User: What is the target, and where does the binder sit?

Reply: It is a CopC domain-containing protein from Rhizobium. The site is a face of strands with adjoining loops, mixing hydrophobic and charged side chains. Everything said here about structure and binding is computed from models and has no experimental test behind it.

User: Here is the target: MNIAISSEMKTYVARILVAGTGIVGLAAPAWAHAHLKTSMPMTGSTVQASPTRISMDFTEGLELAFSGVSITDNRGAPVSLSEPVLGAPDDTELSAAFIKPLMPGRYSVAWHALSKDGHKTEGKYDFSVAP

And the starting 81-residue minibinder: DLLEDFRNWNFSPETRERLRRYLERMRRESPPDSKRAAIAEIMLELLEGKGVQRYSEASRRRLARKFLEYMEREEREERAQ

Every swap is in the binder, and each mutant is made from and compared with the reference, the best design so far. True or false: Ser59Thr would outperform the starting design.

Reply: False, it is predicted to do far worse. Binder Ser59, in helix 4, hydrogen bonds to target Glu83, while the mutant has no reliable pose. Threonine keeps the hydroxyl, so its extra methyl may crowd the site or strain the helix.

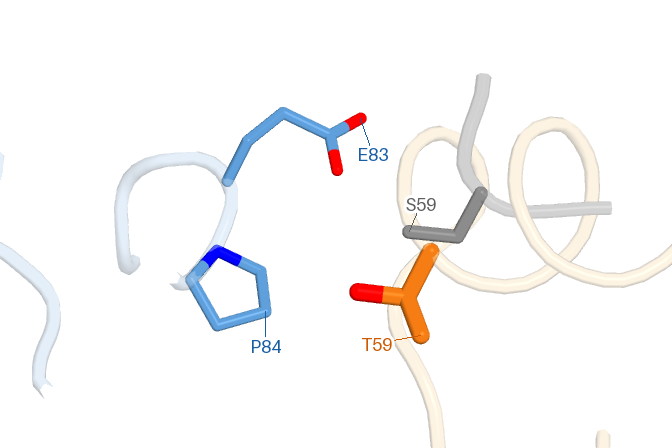
Ser59Thr beside target Glu83 and Pro84, with the old side chain gray, the new one orange and target residues blue. Only one of the repeated predictions is pictured each time, with dashes for its possible hydrogen bonds; only those that persist from model to model count as bonds in the text.

User: I'm deciding whether to order Glu45Met with Tyr55Lys and Leu63Phe. Does it bind better or worse?

Reply: Worse, by prediction, with no dependable pose. In the reference, binder Glu45 forms a salt bridge with target Lys120, Tyr55 packs against and hydrogen bonds to target His112, and Leu63 meets target Phe66. Any of these changes could be responsible.

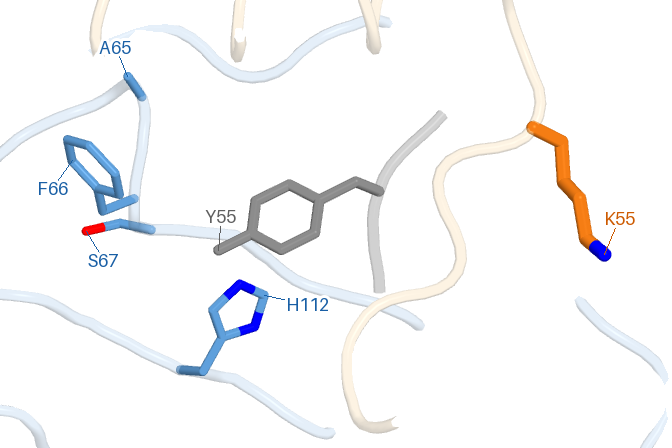
Tyr55Lys overlaid on the reference pose, near target Ala65, Phe66, Ser67 and His112.

User: Say whether Pro32Leu with Lys35Phe hurts or helps.

Reply: It hurts predicted binding badly, leaving the pose uncertain. Binder Pro32 has no lasting contact, but Lys35 in helix 3 pairs with target Glu63 and hydrogen bonds to the target's Lys116 backbone. A phenylalanine side chain can do neither, though losing the loop proline may also matter.

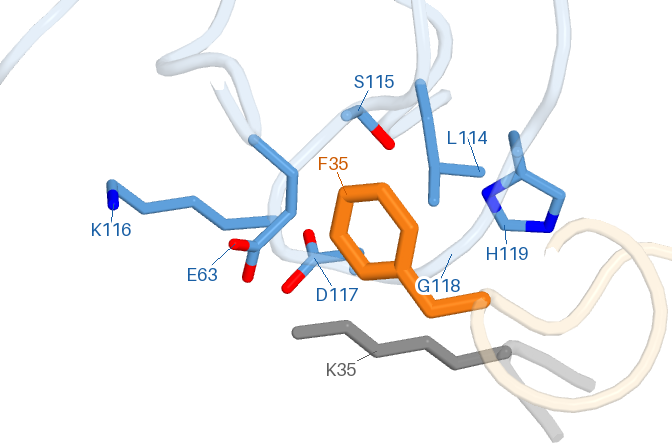
Lys35Phe overlaid on the reference pose, near target Glu63, Lys116 and Gly118.

User: Arg36Glu, Ile42Ala and Ser59Ala: good idea or bad idea?

Reply: Bad idea; modeled binding drops steeply and no clear pose emerges. Binder Arg36 has no regular partner. The alanines remove the bulk that Ile42 sets against target Phe66 and Lys120, and the hydroxyl that Ser59 offers target Glu83. Their effects can't be separated.

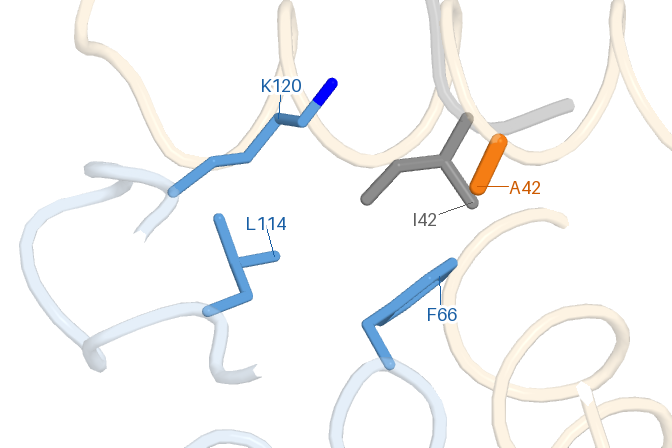
Ile42Ala overlaid on the reference pose, near target Phe66, Leu114 and Lys120.

User: Any binding benefit from Asp33Gly?

Reply: None. It is a large predicted liability, without a trustworthy pose. Binder Asp33 hydrogen bonds to target His119 through its backbone, which glycine retains, so the contact doesn't explain this. Glycine may make the loop too flexible.

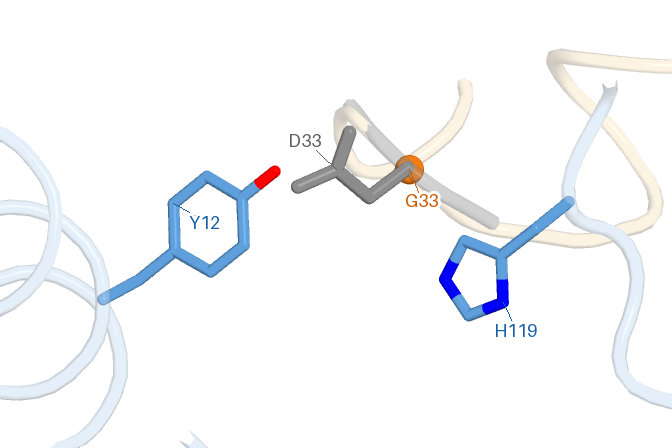
Asp33Gly overlaid on the reference pose, near target Tyr12 and His119.

User: True or false: Tyr22Phe with Phe67Met would outperform the reference.

Reply: True, it is expected to, and it becomes the reference. Neither position, in helices 2 and 4, holds a steady target contact before or after. The pose shifts, bringing binder Met43 onto target Phe66, while binder Ala38 and Glu41 leave target Lys120 and Tyr55 loses its hydrogen bond to target His112. The benefit may come indirectly, through repacked helices.

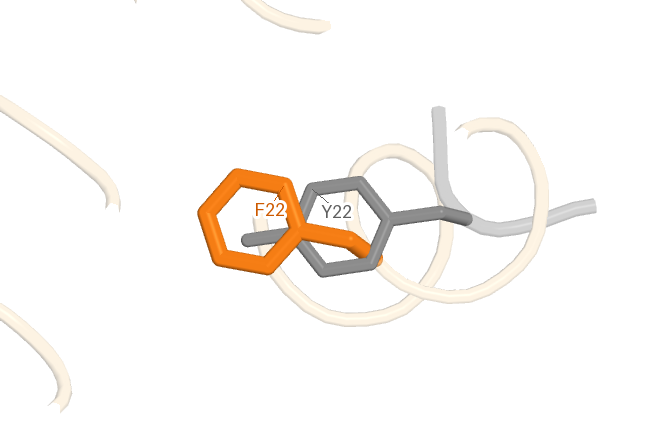
Tyr22Phe, with no target residue close enough to draw.

User: Should I order Pro32Arg with Arg54Thr? Better or worse?

Reply: Much worse, as modeled, and the pose is unresolved. In the starting design, binder Arg54 lies against target His112 and pairs with target Glu122, a salt bridge threonine cannot make. Pro32 has no steady contact but may shape its loop, so either swap could be at fault.

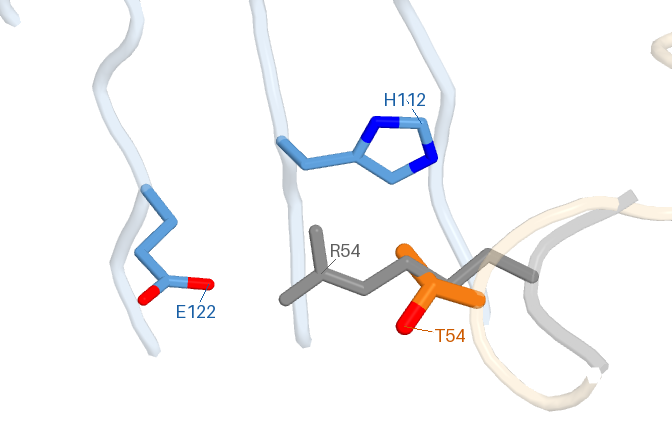
Arg54Thr overlaid on the reference pose, near target His112 and Glu122.

User: Say whether Lys66Gly hurts or helps.

Reply: It helps predicted binding and is carried forward. Binder Lys66 in helix 4 only grazes target Ala65, and the glycine only grazes target Val13. As the pose shifts, binder Met26 and Ile39 meet target Leu17, and binder Tyr70 meets target Ala14, near the target's N-terminus. Removing a long, little-used side chain may allow this repositioning.

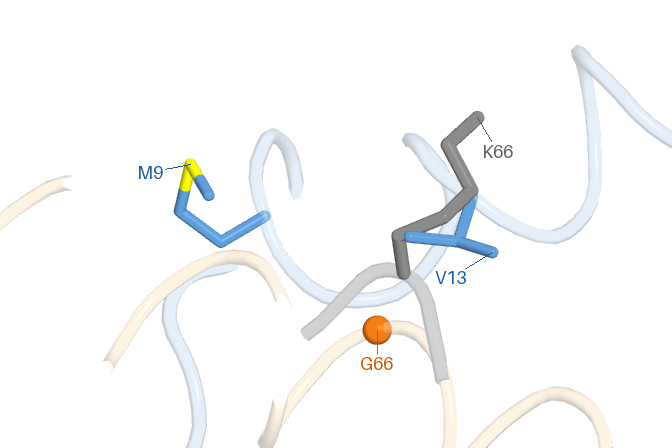
Lys66Gly near target Met9 and Val13, with the old binder overlaid on the new pose.

User: Gln53Val, Leu63Ala and Glu78Ala: good idea or bad?

Reply: Good idea; predicted affinity rises sharply in a different pose, making this the reference. Binder Gln53 has no stable contact, whereas Val53 reaches from its loop onto target Gly68, Val69, Ala110, Trp111 and His112. Binder Leu63 packs against target Ala65 and Phe66, which Ala63 just brushes, and position 78 has no steady contact either way. Covering the strands with a hydrophobic side chain is a plausible gain, but no swap is isolated.

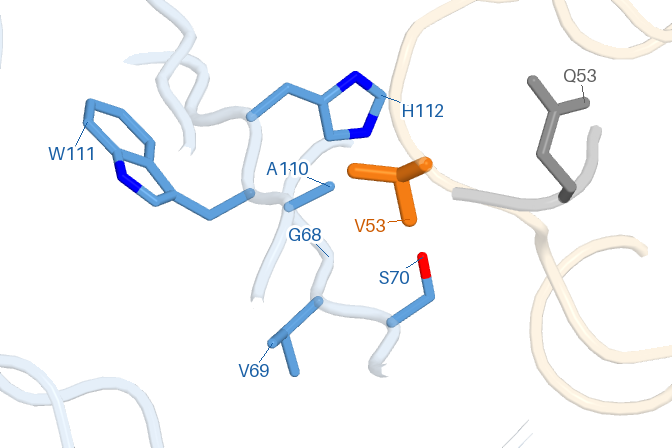
Gln53Val near target Gly68, Val69, Ala110, Trp111 and His112, with the old binder overlaid on the new pose.

User: Any benefit from Asp33Tyr with Ile39Leu?

Reply: None; the predicted cost is large. Binder Asp33 now just skims target His119, and tyrosine adds only faint contacts. Binder Ile39 covers target Phe66 and Leu114, but leucine keeps only Phe66. The pose shifts, binder Lys35 and Tyr55 lose hydrogen bonds to the target's Lys116 and Ser67 backbones, and Tyr55 leaves target Gly68. Isoleucine's shape may fit better, though the tyrosine could share the blame.

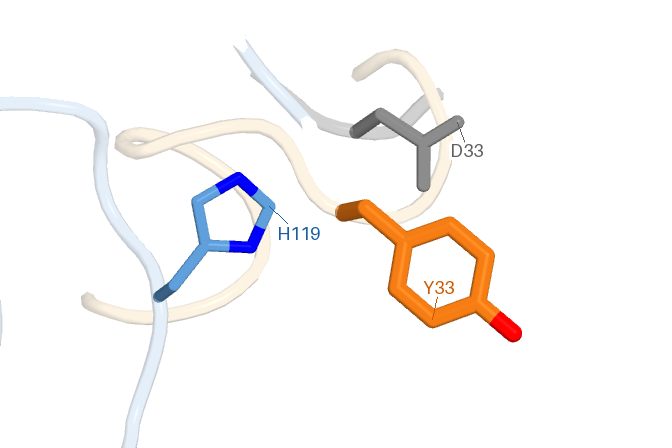
Asp33Tyr near target His119, with the old binder overlaid on the new pose.

User: True or false: Ala63Val would outperform the reference.

Reply: False, it is predicted to fall far short. Valine packs against target Phe66, which alanine only brushes, but the pose moves. Binder Tyr55 loses target Ser67 and Gly68, and binder Arg62 stops packing against target Leu64. Extra bulk here seems to displace neighboring contacts.

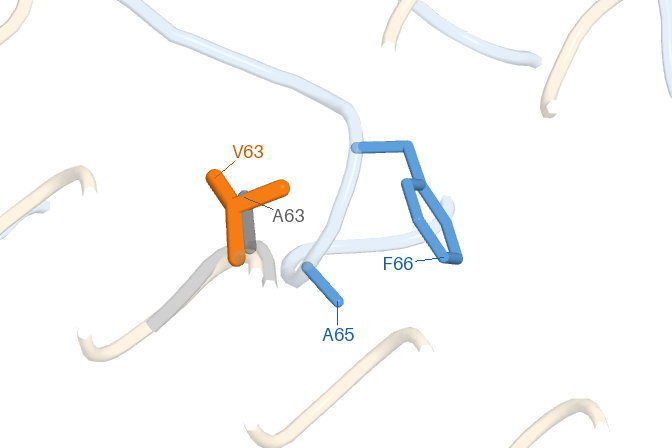
Ala63Val near target Ala65 and Phe66, with the old binder overlaid on the new pose.

User: I might order Asp33Glu with Ala58Gly. Better or worse?

Reply: Far worse, by prediction. Binder position 33 stays marginal near target His119. Binder Ala58 rests on target Glu83, which glycine scarcely reaches, and binder Tyr55 loses its bond to the target's Ser67 backbone. Glycine could loosen the beginning of helix 4, but this pair alone can't establish that.

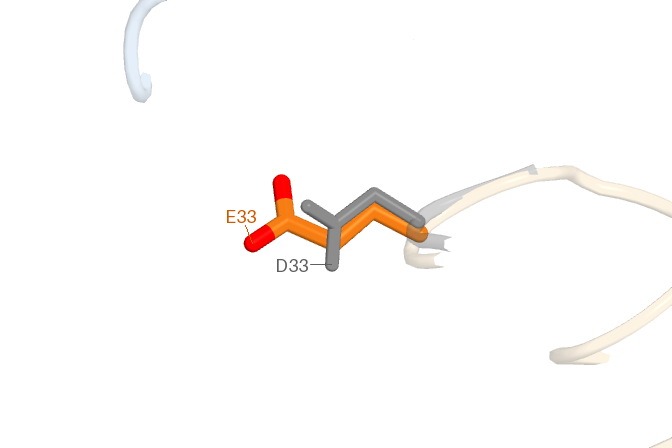
Asp33Glu, with the old binder overlaid on the new pose and no target residue close enough to draw.

User: Say whether Val52Ser with Ser59Gly hurts or helps.

Reply: It hurts modeled binding. Binder Val52 lies across target Glu122 and Lys124, while serine only skims Glu122. Gly59 loses both the side-chain and backbone hydrogen bonds from binder Ser59 to target Glu83, and binder Tyr55 leaves target Gly68. New packing against target Met9, Tyr12 and Leu17 apparently doesn't compensate.

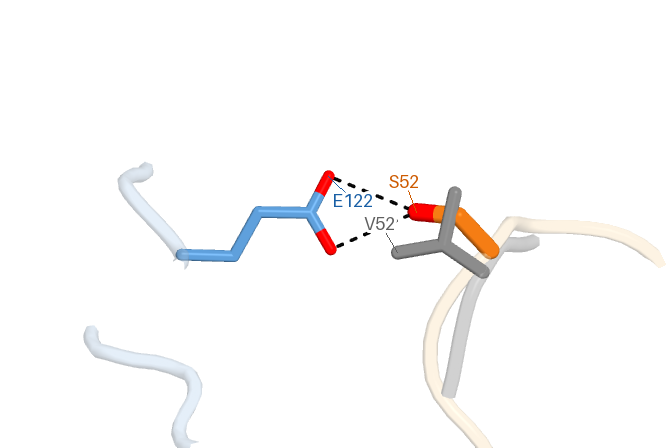
Val52Ser near target Glu122, with the old binder overlaid on the new pose.

User: Val53Ile: good idea or bad?

Reply: Bad idea; predicted binding drops. Isoleucine keeps valine's partners and adds target Ser70. However, binder Val52 leaves target Lys124, the Arg54 backbone loses its hydrogen bond to target Ser70, and Tyr55 leaves target Gly68. The extra carbon probably unseats the surrounding loop.

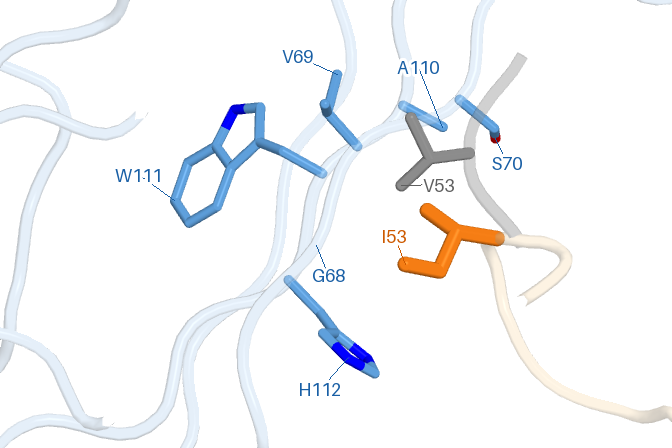
Val53Ile against target Gly68, Val69, Ser70, Ala110, Trp111 and His112.

User: Any benefit from Asp33Glu with Glu45Lys?

Reply: No predicted benefit, and no harm, so the reference stays. Binder Glu33 remains marginal, and Tyr55 leaves target Gly68. Binder Lys45 gives up the salt bridge to target Lys120, but binder Glu41 takes it over, with Ala38 packing alongside. Since Asp33Glu is tolerated here, Ala58Gly becomes the likelier cause of that earlier drop.

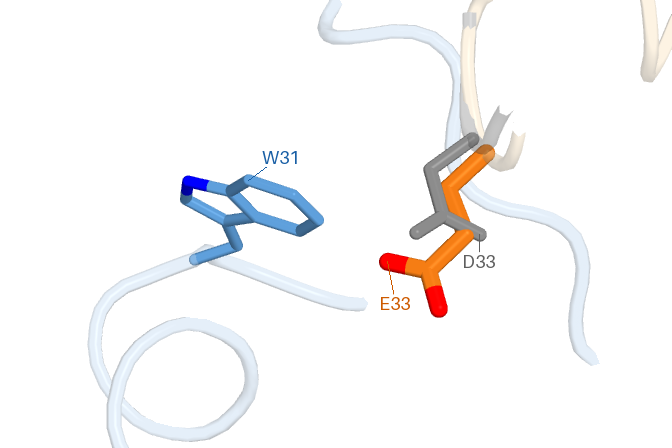
Asp33Glu near target Trp31.

User: True or false: Glu45Arg with Arg54Glu and Ser56Arg would outperform the reference.

Reply: False, it is expected to underperform badly. Binder Arg45 pairs with target Glu122 but puts positive charge beside target Lys120. Glu54 loses the backbone hydrogen bond to target Ser70, and Arg56 loses the one from serine to target Glu83. Binder Val53 also leaves target Gly68 and Val69, and Tyr55 its bond to target Ser67. With Lys45 tolerated, the disturbed loop seems a likelier cause than charge reversal at 45 alone.

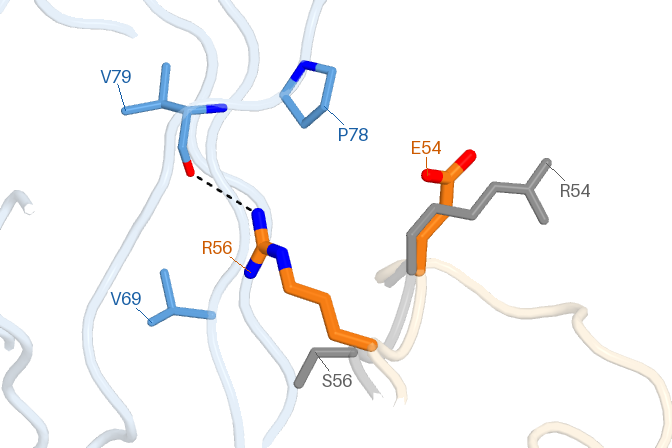
Ser56Arg and Arg54Glu near target Val69, Pro78 and Val79, with the old binder overlaid on the new pose.

User: Is Arg62Ser with Ala63Met worth ordering? Better or worse?

Reply: Predicted binding is much worse, in a different pose. Binder Arg62 pairs with target Glu83, hydrogen bonds to the target's Leu64 and Ser67 backbones, and packs against target Leu64, Ala65 and Pro84. Serine manages only a bond to the Ala65 backbone. Binder Met63 gains a backbone bond to target Ala65 and packing on Phe66, but both the lost network and the added bulk may hurt.

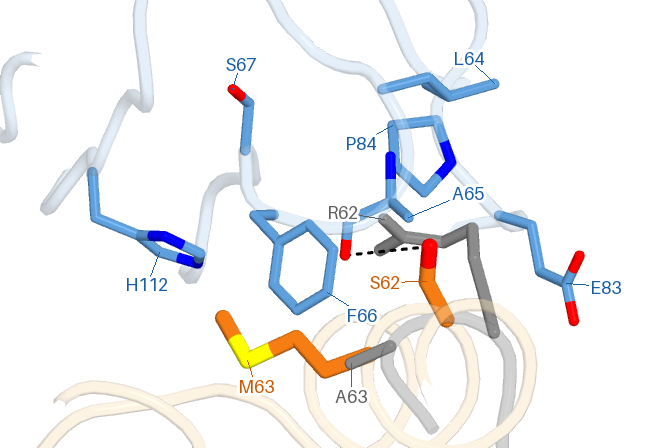
Arg62Ser and Ala63Met near target Leu64, Ala65, Phe66, Ser67, Glu83 and Pro84.

User: Say whether Ala58Glu hurts or helps.

Reply: Neither, by prediction, so it isn't kept. Like alanine, glutamate packs against target Glu83, suggesting that side-chain contact matters more here than charge. Binder Leu3 gains target Glu8 and Ile42 gains target His112, while Tyr55 leaves target Gly68.

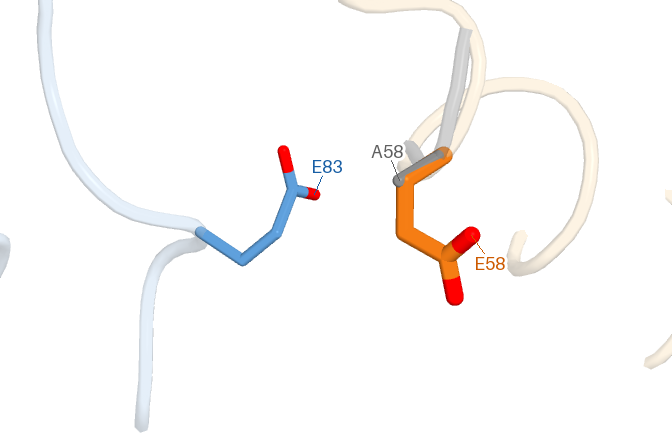
Ala58Glu beside target Glu83, with the old binder overlaid on the new pose.

User: Arg54Thr alone: good idea or bad?

Reply: Neither, really. Modeled binding holds steady and the reference stays. Both residues hydrogen bond to target Ser70 through the binder's backbone, so the side chain appears dispensable. That casts suspicion on Pro32Arg in the earlier pair, although the pose has since changed.

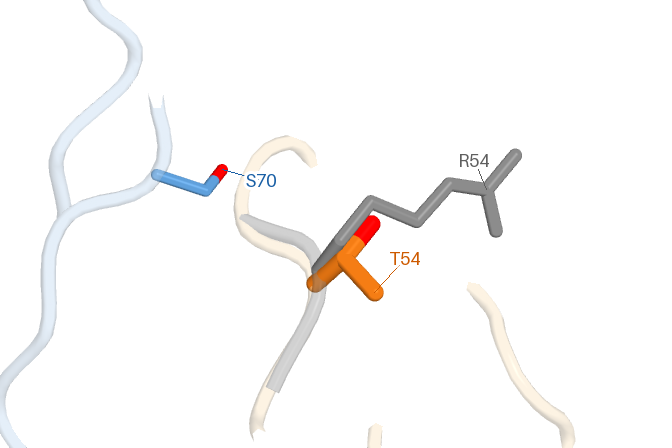
Arg54Thr beside target Ser70.

User: Which design comes out best?

Reply: The one carrying Tyr22Phe, Gln53Val, Leu63Ala, Lys66Gly, Phe67Met and Glu78Ala. It is predicted to bind far better than the start, with a confidently modeled interface.

Its sequence is: DLLEDFRNWNFSPETRERLRRFLERMRRESPPDSKRAAIAEIMLELLEGKGVVRYSEASRRRAARGMLEYMEREEREARAQ

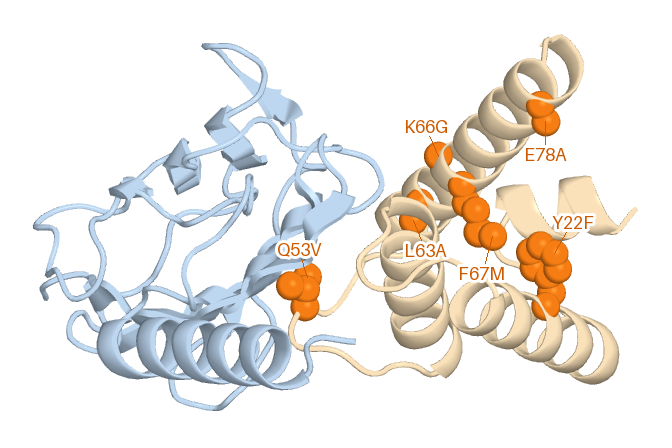
The final complex, with the target pale blue, the binder pale orange and side chains that differ from the start as orange spheres.

User: What does this target want from a binder?

Reply: The predictions favor hydrophobic cover for target Phe66, from binder Ile39, Ile42, Met43 and Met67, and a snug loop on the strands. In that loop, Val53 suits the patch around target Trp111 better than isoleucine, Val52 lies over target Glu122 and Lys124, and Tyr55 engages target His112 and the Ser67 backbone.

They also favor polar anchors: binder Ser56, Ser59 and Arg62 around target Glu83, binder Lys35 at target Glu63, and an acidic partner for target Lys120 from binder position 45 or 41. Binder positions 54 and 58 tolerate threonine and glutamate respectively, and 63 and 66 do best small.

Avoid threonine at binder position 59, glycine at 33 and probably 58, and added bulk at 53 or 63. In these models, an extra contact is a poor trade when it unseats its neighbors.